# Fitting a nanobody to a Thiorhodovibrio response regulator

The surface this nanobody covers is mostly helical, with hydrophobic side chains bordered by charged ones. It belongs to a Thiorhodovibrio response regulator with a CheY-like receiver domain and a winged-helix DNA-binding domain, though the sequence here may represent just one domain.

Target: MHILIVDDDPLAAELSAAILQAAGYQTLVAEQALDALEQLEANPDLDVVVSDMHMPLMNGIEFFAEVRERGYPCRFILLTGDAPEELQTQQPGLDACLLKDFSLEHSLPRLVAELTASRHEA

Starting nanobody: QVQLVESGGGLVQAGASLRLSCAASGSEAFLLVGVMGWYRQAPGKQRELVAAISQLNGSTNYADSVKGRFTISRDRAKNMVYLQMNSLKPEDTAVYYCNFSLDFGGQRLDSWGQGTQVTVSS

Predicted starting complex, target first:
Amino acid sequence: MHILIVDDDPLAAELSAAILQAAGYQTLVAEQALDALEQLEANPDLDVVVSDMHMPLMNGIEFFAEVRERGYPCRFILLTGDAPEELQTQQPGLDACLLKDFSLEHSLPRLVAELTASRHEA
Amino acid sequence: QVQLVESGGGLVQAGASLRLSCAASGSEAFLLVGVMGWYRQAPGKQRELVAAISQLNGSTNYADSVKGRFTISRDRAKNMVYLQMNSLKPEDTAVYYCNFSLDFGGQRLDSWGQGTQVTVSS
Repeated sequence: MHILIVDDDPLAAELSAAILQAAGYQTLVAEQALDALEQLEANPDLDVVVSDMHMPLMNGIEFFAEVRERGYPCRFILLTGDAPEELQTQQPGLDACLLKDFSLEHSLPRLVAELTASRHEA
Repeated sequence: QVQLVESGGGLVQAGASLRLSCAASGSEAFLLVGVMGWYRQAPGKQRELVAAISQLNGSTNYADSVKGRFTISRDRAKNMVYLQMNSLKPEDTAVYYCNFSLDFGGQRLDSWGQGTQVTVSS
């Protein structure tokens, strides 16, 4: 199972990758939404997307809308520096929205585990 | 969470050298990408930056008052950051604090050590 990390800030992308790799997940990184869409097309094993909210050209919400319009069924987690509950309320189709702070080292891998656990129960 | 513990402070005479150490622990992922630094605060004065080092690429920055006398360095394997202080002056007398910082999704994350006293007698 692979997780696609989408963040135009290479330090933030590397941090998210390190957090998930420490929890045992394999990760791929895209530095912009268009590269991320190419990776989703090329890699059917990408079941989870973790995307930053604030990106140039196509932000995380616009990217989410494009992912769903193209019919990708992946879990979509949005990372934001501000007001994740408000953002989740405005975008109820997101699987989750998490705050970019120290808690992410625990909240992100826990959430990924929760979102993917139902895939093993069929 | 990043936790920081300073050591190596003490009383020395003007012209002497001293080496401060900062042991960092907690969030290994955050420690890979953040900025470690030394700040100091003299009695009745505001806390000021002394030196900083990027954990990702090793770039350093120094206050003008310490350039050529102080050197910041790191041991990434041990999660240690050091401040070598040469040619100490009475005006270097202060509590020295280790700091971790990271700009992450538009948020400033900080952690501070407890501080170590450096006293330079004339």

All structures and outcomes here are computed predictions, untested by experiment. Numbering runs sequentially along each chain, without an antibody scheme. Each round alters the working design, the best so far.

## Round 1: S27T/L32F

In the binder's CDR1 loop, Ser27 hydrogen-bonds to target Glu105, and Leu32 grazes target Ala18. Does S27T/L32F improve recognition of the target?

Result: No, predicted recognition worsens, and the starting design stays. The variant has no reliable placement, so contacts cannot explain the decline.

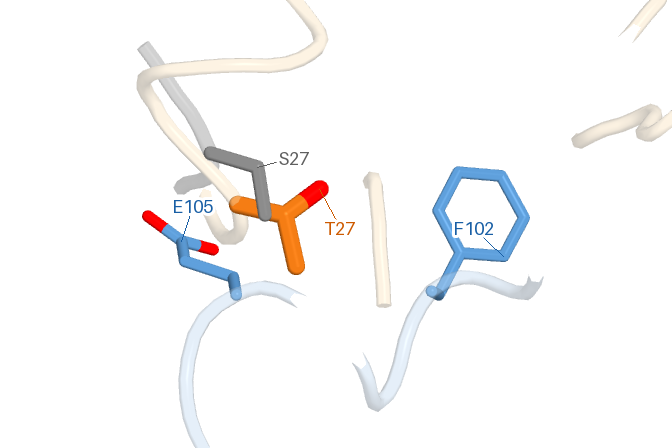
S27T, with the old side chain gray, the new one orange, and target Phe102 and Glu105 blue. Only one of the repeated predictions is pictured each time, with dashes for its possible hydrogen bonds; only those that persist from model to model count as bonds in the text.

## Round 2: A29V/L102R

Binder Ala29 rests against target Ala18 and Ile19, while binder Leu102, in CDR3, brushes target Leu15. Is binding lost with A29V/L102R?

Result: Yes, predicted binding declines sharply, and the pair is dropped. The geometry is uncertain, but valine may crowd a tight spot, or arginine may bring charge onto a hydrophobic surface.

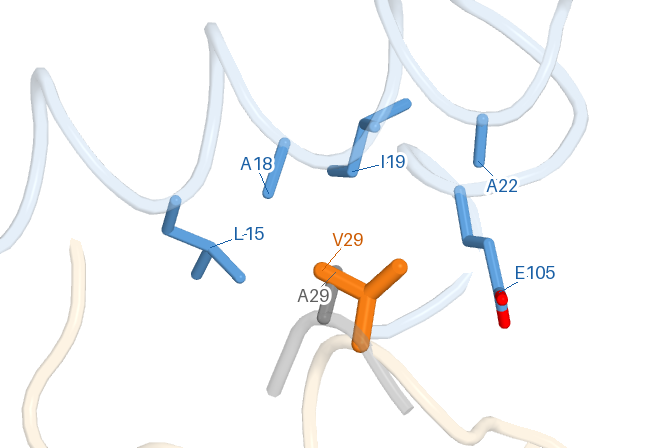
A29V near target Leu15, Ala18 and Ile19.

## Round 3: F30L/L109F

Binder Phe30 lies against target Leu15 and Phe102, and binder Leu109 against target Asp101 and Phe102. Is F30L/L109F a neutral change for binding?

Result: No, it is predicted to be detrimental and is set aside. No dependable arrangement emerges. Perhaps a ring added at 109 cannot replace the one removed at 30.

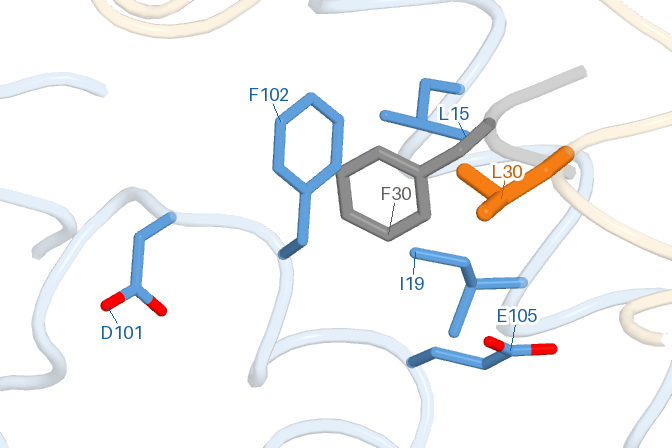
F30L near target Leu15 and Phe102.

## Round 4: L56Q/G105N

Binder Leu56, in CDR2, contacts target Leu11, and binder Gly105 skims target Gly81 and Lys100. What is the verdict on L56Q/G105N?

Result: Detrimental to predicted binding, so neither is kept. Gln56 retains Leu11 and hydrogen-bonds to target Glu14, while Asn105 hydrogen-bonds to target Asp7, Asp9 and Lys100. The added contacts do not explain the loss, though burying polar groups can cost more than their bonds repay.

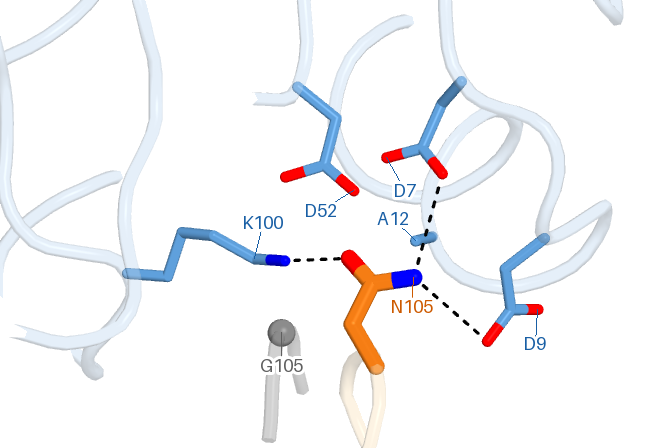
G105N with target Asp7, Asp9 and Lys100.

## Round 5: L32R/D110K

Binder Leu32 and Asp110 only graze target Ala18 and Phe102, respectively. Should L32R/D110K bind worse than the working design?

Result: No, it is expected to bind about the same, and the working design stands. Arg32 just reaches target Ala18 and Gln21, and Lys110 stays marginal. Both probably engage too little to matter here.

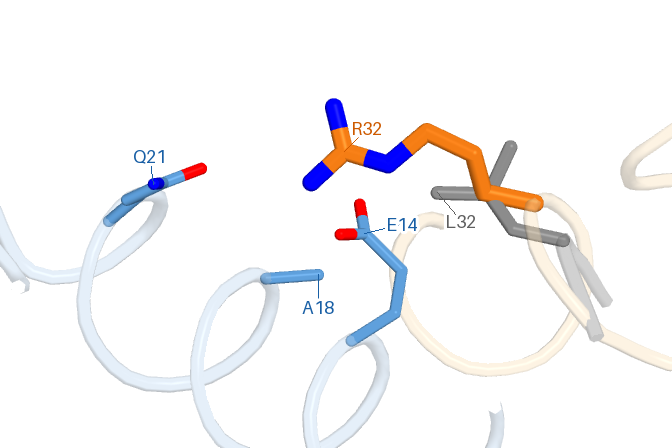
L32R near target Glu14, Ala18 and Gln21.

## Round 6: A29M/F30V

Between them, binder Ala29 and Phe30 cover target Leu15, Ala18, Ile19 and Phe102. Does A29M/F30V confer improved recognition?

Result: No, modelled recognition is far worse, and the variant is discarded. It cannot be placed with confidence. Methionine may overfill alanine's space, and valine may leave the ring's space partly empty.

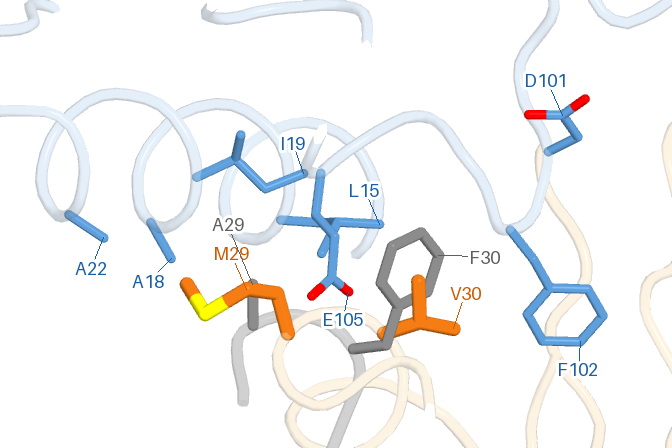
A29M/F30V with target Leu15, Ala18, Ile19 and Phe102.

## Round 7: F30T/L56T

Binder Phe30 spans target Leu15 and Phe102, while binder Leu56 meets target Leu11. Is binding lost with F30T/L56T?

Result: Yes, predicted binding falls steeply, and neither is kept. The complex is poorly defined, but small, polar threonines plausibly cover these hydrophobic residues less well.

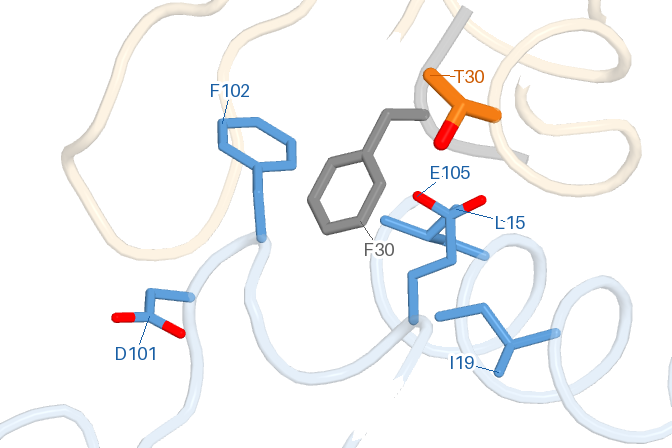
F30T near target Leu15 and Phe102.

## Round 8: L56R/F104Y

Binder Leu56 touches target Leu11, and binder Phe104 nestles among target Ala12, Leu15, Lys100 and Leu104. Is L56R/F104Y neutral for binding?

Result: No, it is predicted to be beneficial and becomes the working design. Arg56 keeps Leu11 and forms a salt bridge with target Glu14. Tyr104 keeps the ring's contacts and adds target Asp101.

Elsewhere, target Glu105 gains backbone hydrogen bonds from binder Glu28 and Ala29 and packing from Phe30, while binder Gln107 loses its hydrogen bond to target Gly81's backbone. Tyrosine may suit a hydrophobic site with a polar rim, but neither substitution is tested alone.

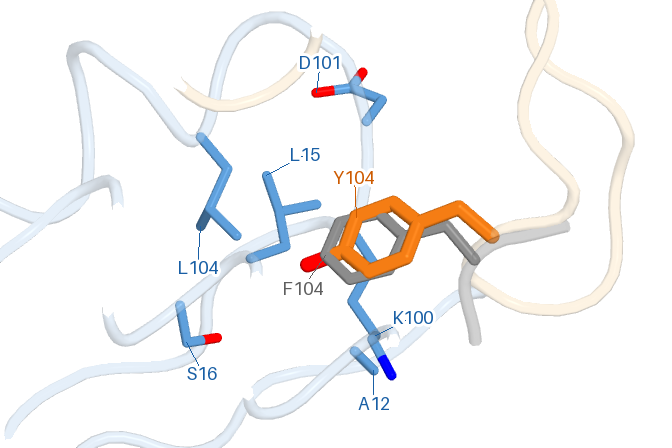
F104Y among target Ala12, Leu15, Lys100, Asp101 and Leu104.

## Round 9: R56L/Q107S

Binder Arg56 contacts target Leu11 and pairs with Glu14, while binder Gln107 now lacks a steady partner. What is the verdict on R56L/Q107S?

Result: Beneficial in the prediction, and both carry forward. The restored Leu56 lies against Leu11 and Glu14. Ser107 grazes target Phe102, which binder Leu102 and Tyr104 now also contact. The backbone bonds to target Glu105 disappear, as does binder Phe30's contact with target Asp101. Better enclosure of Phe102 may outweigh these losses, and the salt bridge from position 56 appears dispensable.

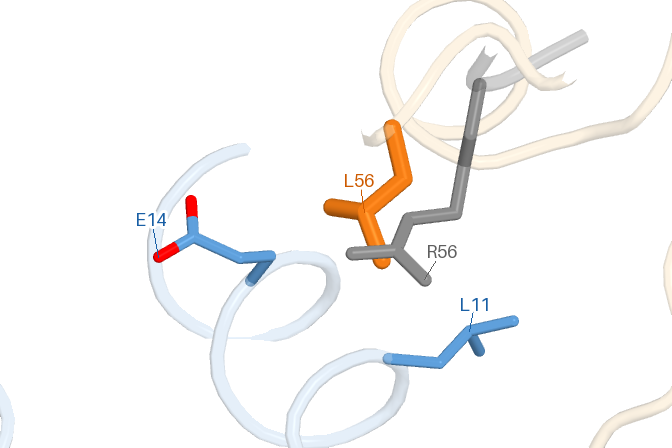
R56L beside target Leu11 and Glu14.

## Round 10: V33I/R108I

Binder Val33 sits on target Leu11, Glu14 and Leu15, and binder Arg108 skims target Phe102. Should V33I/R108I bind worse than the working design?

Result: Yes, it is predicted to bind far worse and is dropped. Ile33 keeps Glu14 and Leu15, but both it and binder Leu56 lose Leu11. Ile108 remains peripheral. Extra bulk at 33 may disturb the fit, although removing arginine could also contribute.

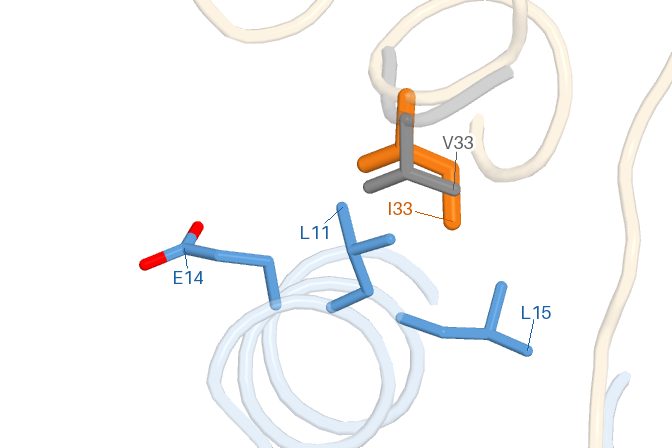
V33I with target Leu11, Glu14 and Leu15.

## Round 11: L32R/L109I

Binder Leu32 lightly touches target Ala18, and binder Leu109 leans on target Phe102. Does L32R/L109I improve recognition?

Result: Yes, predicted recognition improves, and both join the working design. Arg32 forms a salt bridge with target Glu14, rests on Ala18 and hydrogen-bonds to Gln21. Ile109 retains Phe102. Arginine made only glancing contacts in round 5, so its value may depend on the accompanying substitutions, and isoleucine may share the credit.

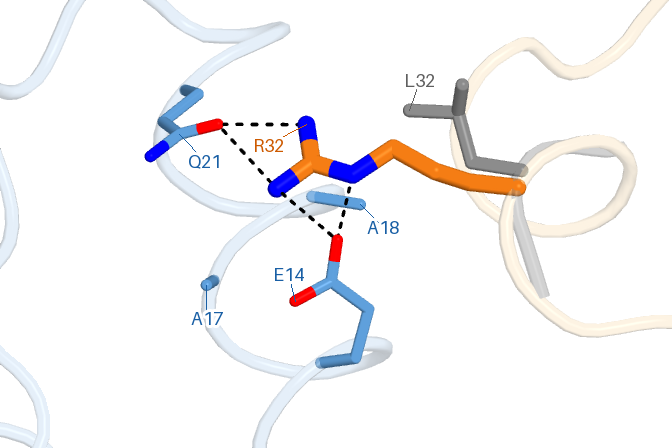
L32R beside target Glu14, Ala18 and Gln21.

## Round 12: S27T/L56F

Binder Ser27 hydrogen-bonds to target Glu105, and binder Leu56 now covers target Pro10, Leu11 and Glu14. Is binding lost with S27T/L56F?

Result: Yes, computed binding declines, and the pair is set aside. Thr27 keeps the bond and adds packing on Glu105, while Phe56 keeps leucine's partners. Binder Leu102, however, loses target Leu11, possibly because the larger ring shifts the local fit.

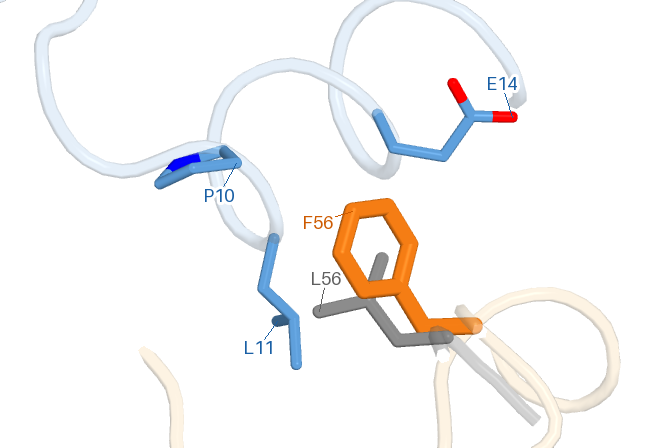
L56F beside target Pro10, Leu11 and Glu14.

## Round 13: A29F/Y104K

Binder Ala29 meets target Ala18 and Ile19. Binder Tyr104 contacts target Ala12, Leu15, Lys100, Asp101, Phe102 and Leu104. Is A29F/Y104K a neutral change?

Result: No, it is predicted to be severely detrimental and is discarded. With no trustworthy placement, the reasons are tentative: phenylalanine may be too large for position 29, and lysine replaces a broad ring with a flexible, charged chain.

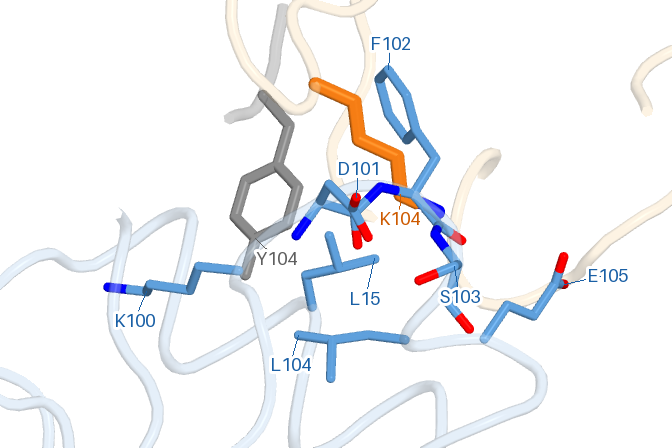
Y104K, with the variant laid onto the earlier design's pose, near target Leu15, Lys100, Asp101 and Phe102.

## Round 14: F30P/D103S

Binder Phe30 presses on target Leu15, Phe102 and Glu105, while binder Asp103 brushes target Leu11. What is the verdict on F30P/D103S?

Result: Detrimental to modelled binding, so the working design stands. Pro30 loses Phe102 and only skims Leu15 and Glu105, while Ser103 remains marginal. Lost aromatic packing is the likelier cause, and proline may also constrain the loop.

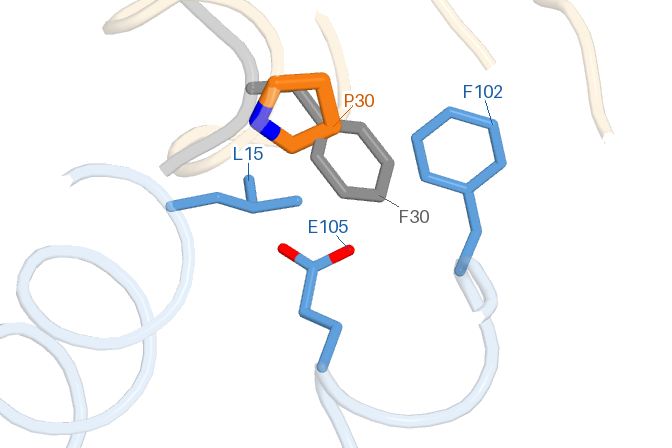
F30P near target Leu15, Phe102 and Glu105.

## Round 15: Y104L/S107D

Binder Tyr104 sits between target Ala12 and Leu15 and the stretch from Lys100 to Leu104. Binder Ser107 now rests on target Phe102. Should Y104L/S107D bind worse than the working design?

Result: Yes, it is expected to bind far worse and is not kept. The new leucine retains Ala12 and Leu15 and makes a backbone hydrogen bond to Lys100, but loses target Asp101, Phe102 and Leu104. Asp107 merely grazes target Gly81. Binder Val2 and Phe100 meet target Phe102 as binder Leu102 leaves it, and binder Phe30 loses target Glu105. This suggests a shifted interface, which either substitution could cause.

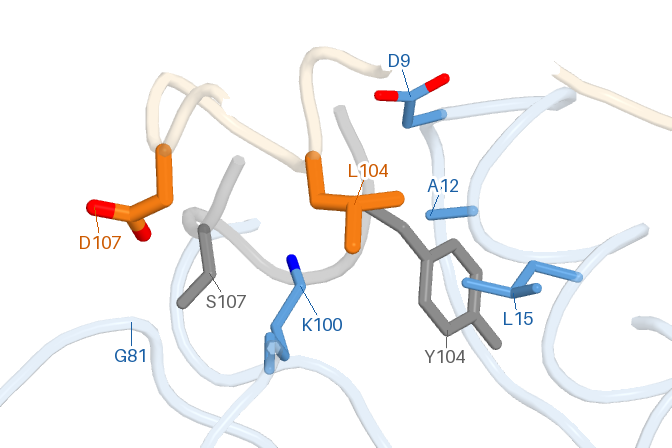
Y104L/S107D, with the old binder laid onto the new pose, near target Ala12, Leu15, Gly81 and Lys100.

## What this target wants

The best design comes from round 11. It carries L32R/F104Y/Q107S/L109I, has a confidently modelled interface, and is predicted to bind far better than the start.

Final nanobody: QVQLVESGGGLVQAGASLRLSCAASGSEAFLRVGVMGWYRQAPGKQRELVAAISQLNGSTNYADSVKGRFTISRDRAKNMVYLQMNSLKPEDTAVYYCNFSLDYGGSRIDSWGQGTQVTVSS

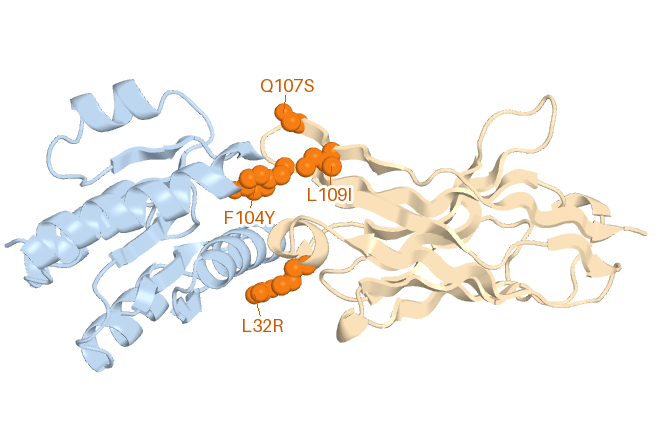
The whole final complex, with the target pale blue, the binder pale orange, and side chains that differ from the start as orange spheres.

The predictions favor aromatic side chains at binder positions 30 and 104, where phenylalanine and tyrosine each span target Leu15 and Phe102. Binder Leu102, Ser107 and Ile109 complete the packing around that target ring. Along the target helix from Pro10 to Ile19, they favor a small Ala29, a compact Val33 and an aliphatic Leu56 on the binder. At the edges, they favor polar partners: binder Ser27 for target Glu105, and binder Arg32 for target Glu14 and Gln21.

Because substitutions come in pairs, these individual preferences remain inferences. With that caution, the predictions argue against removing either ring, enlarging positions 29 or 33, putting charge at binder position 102, or assuming that extra hydrogen bonds make a better interface.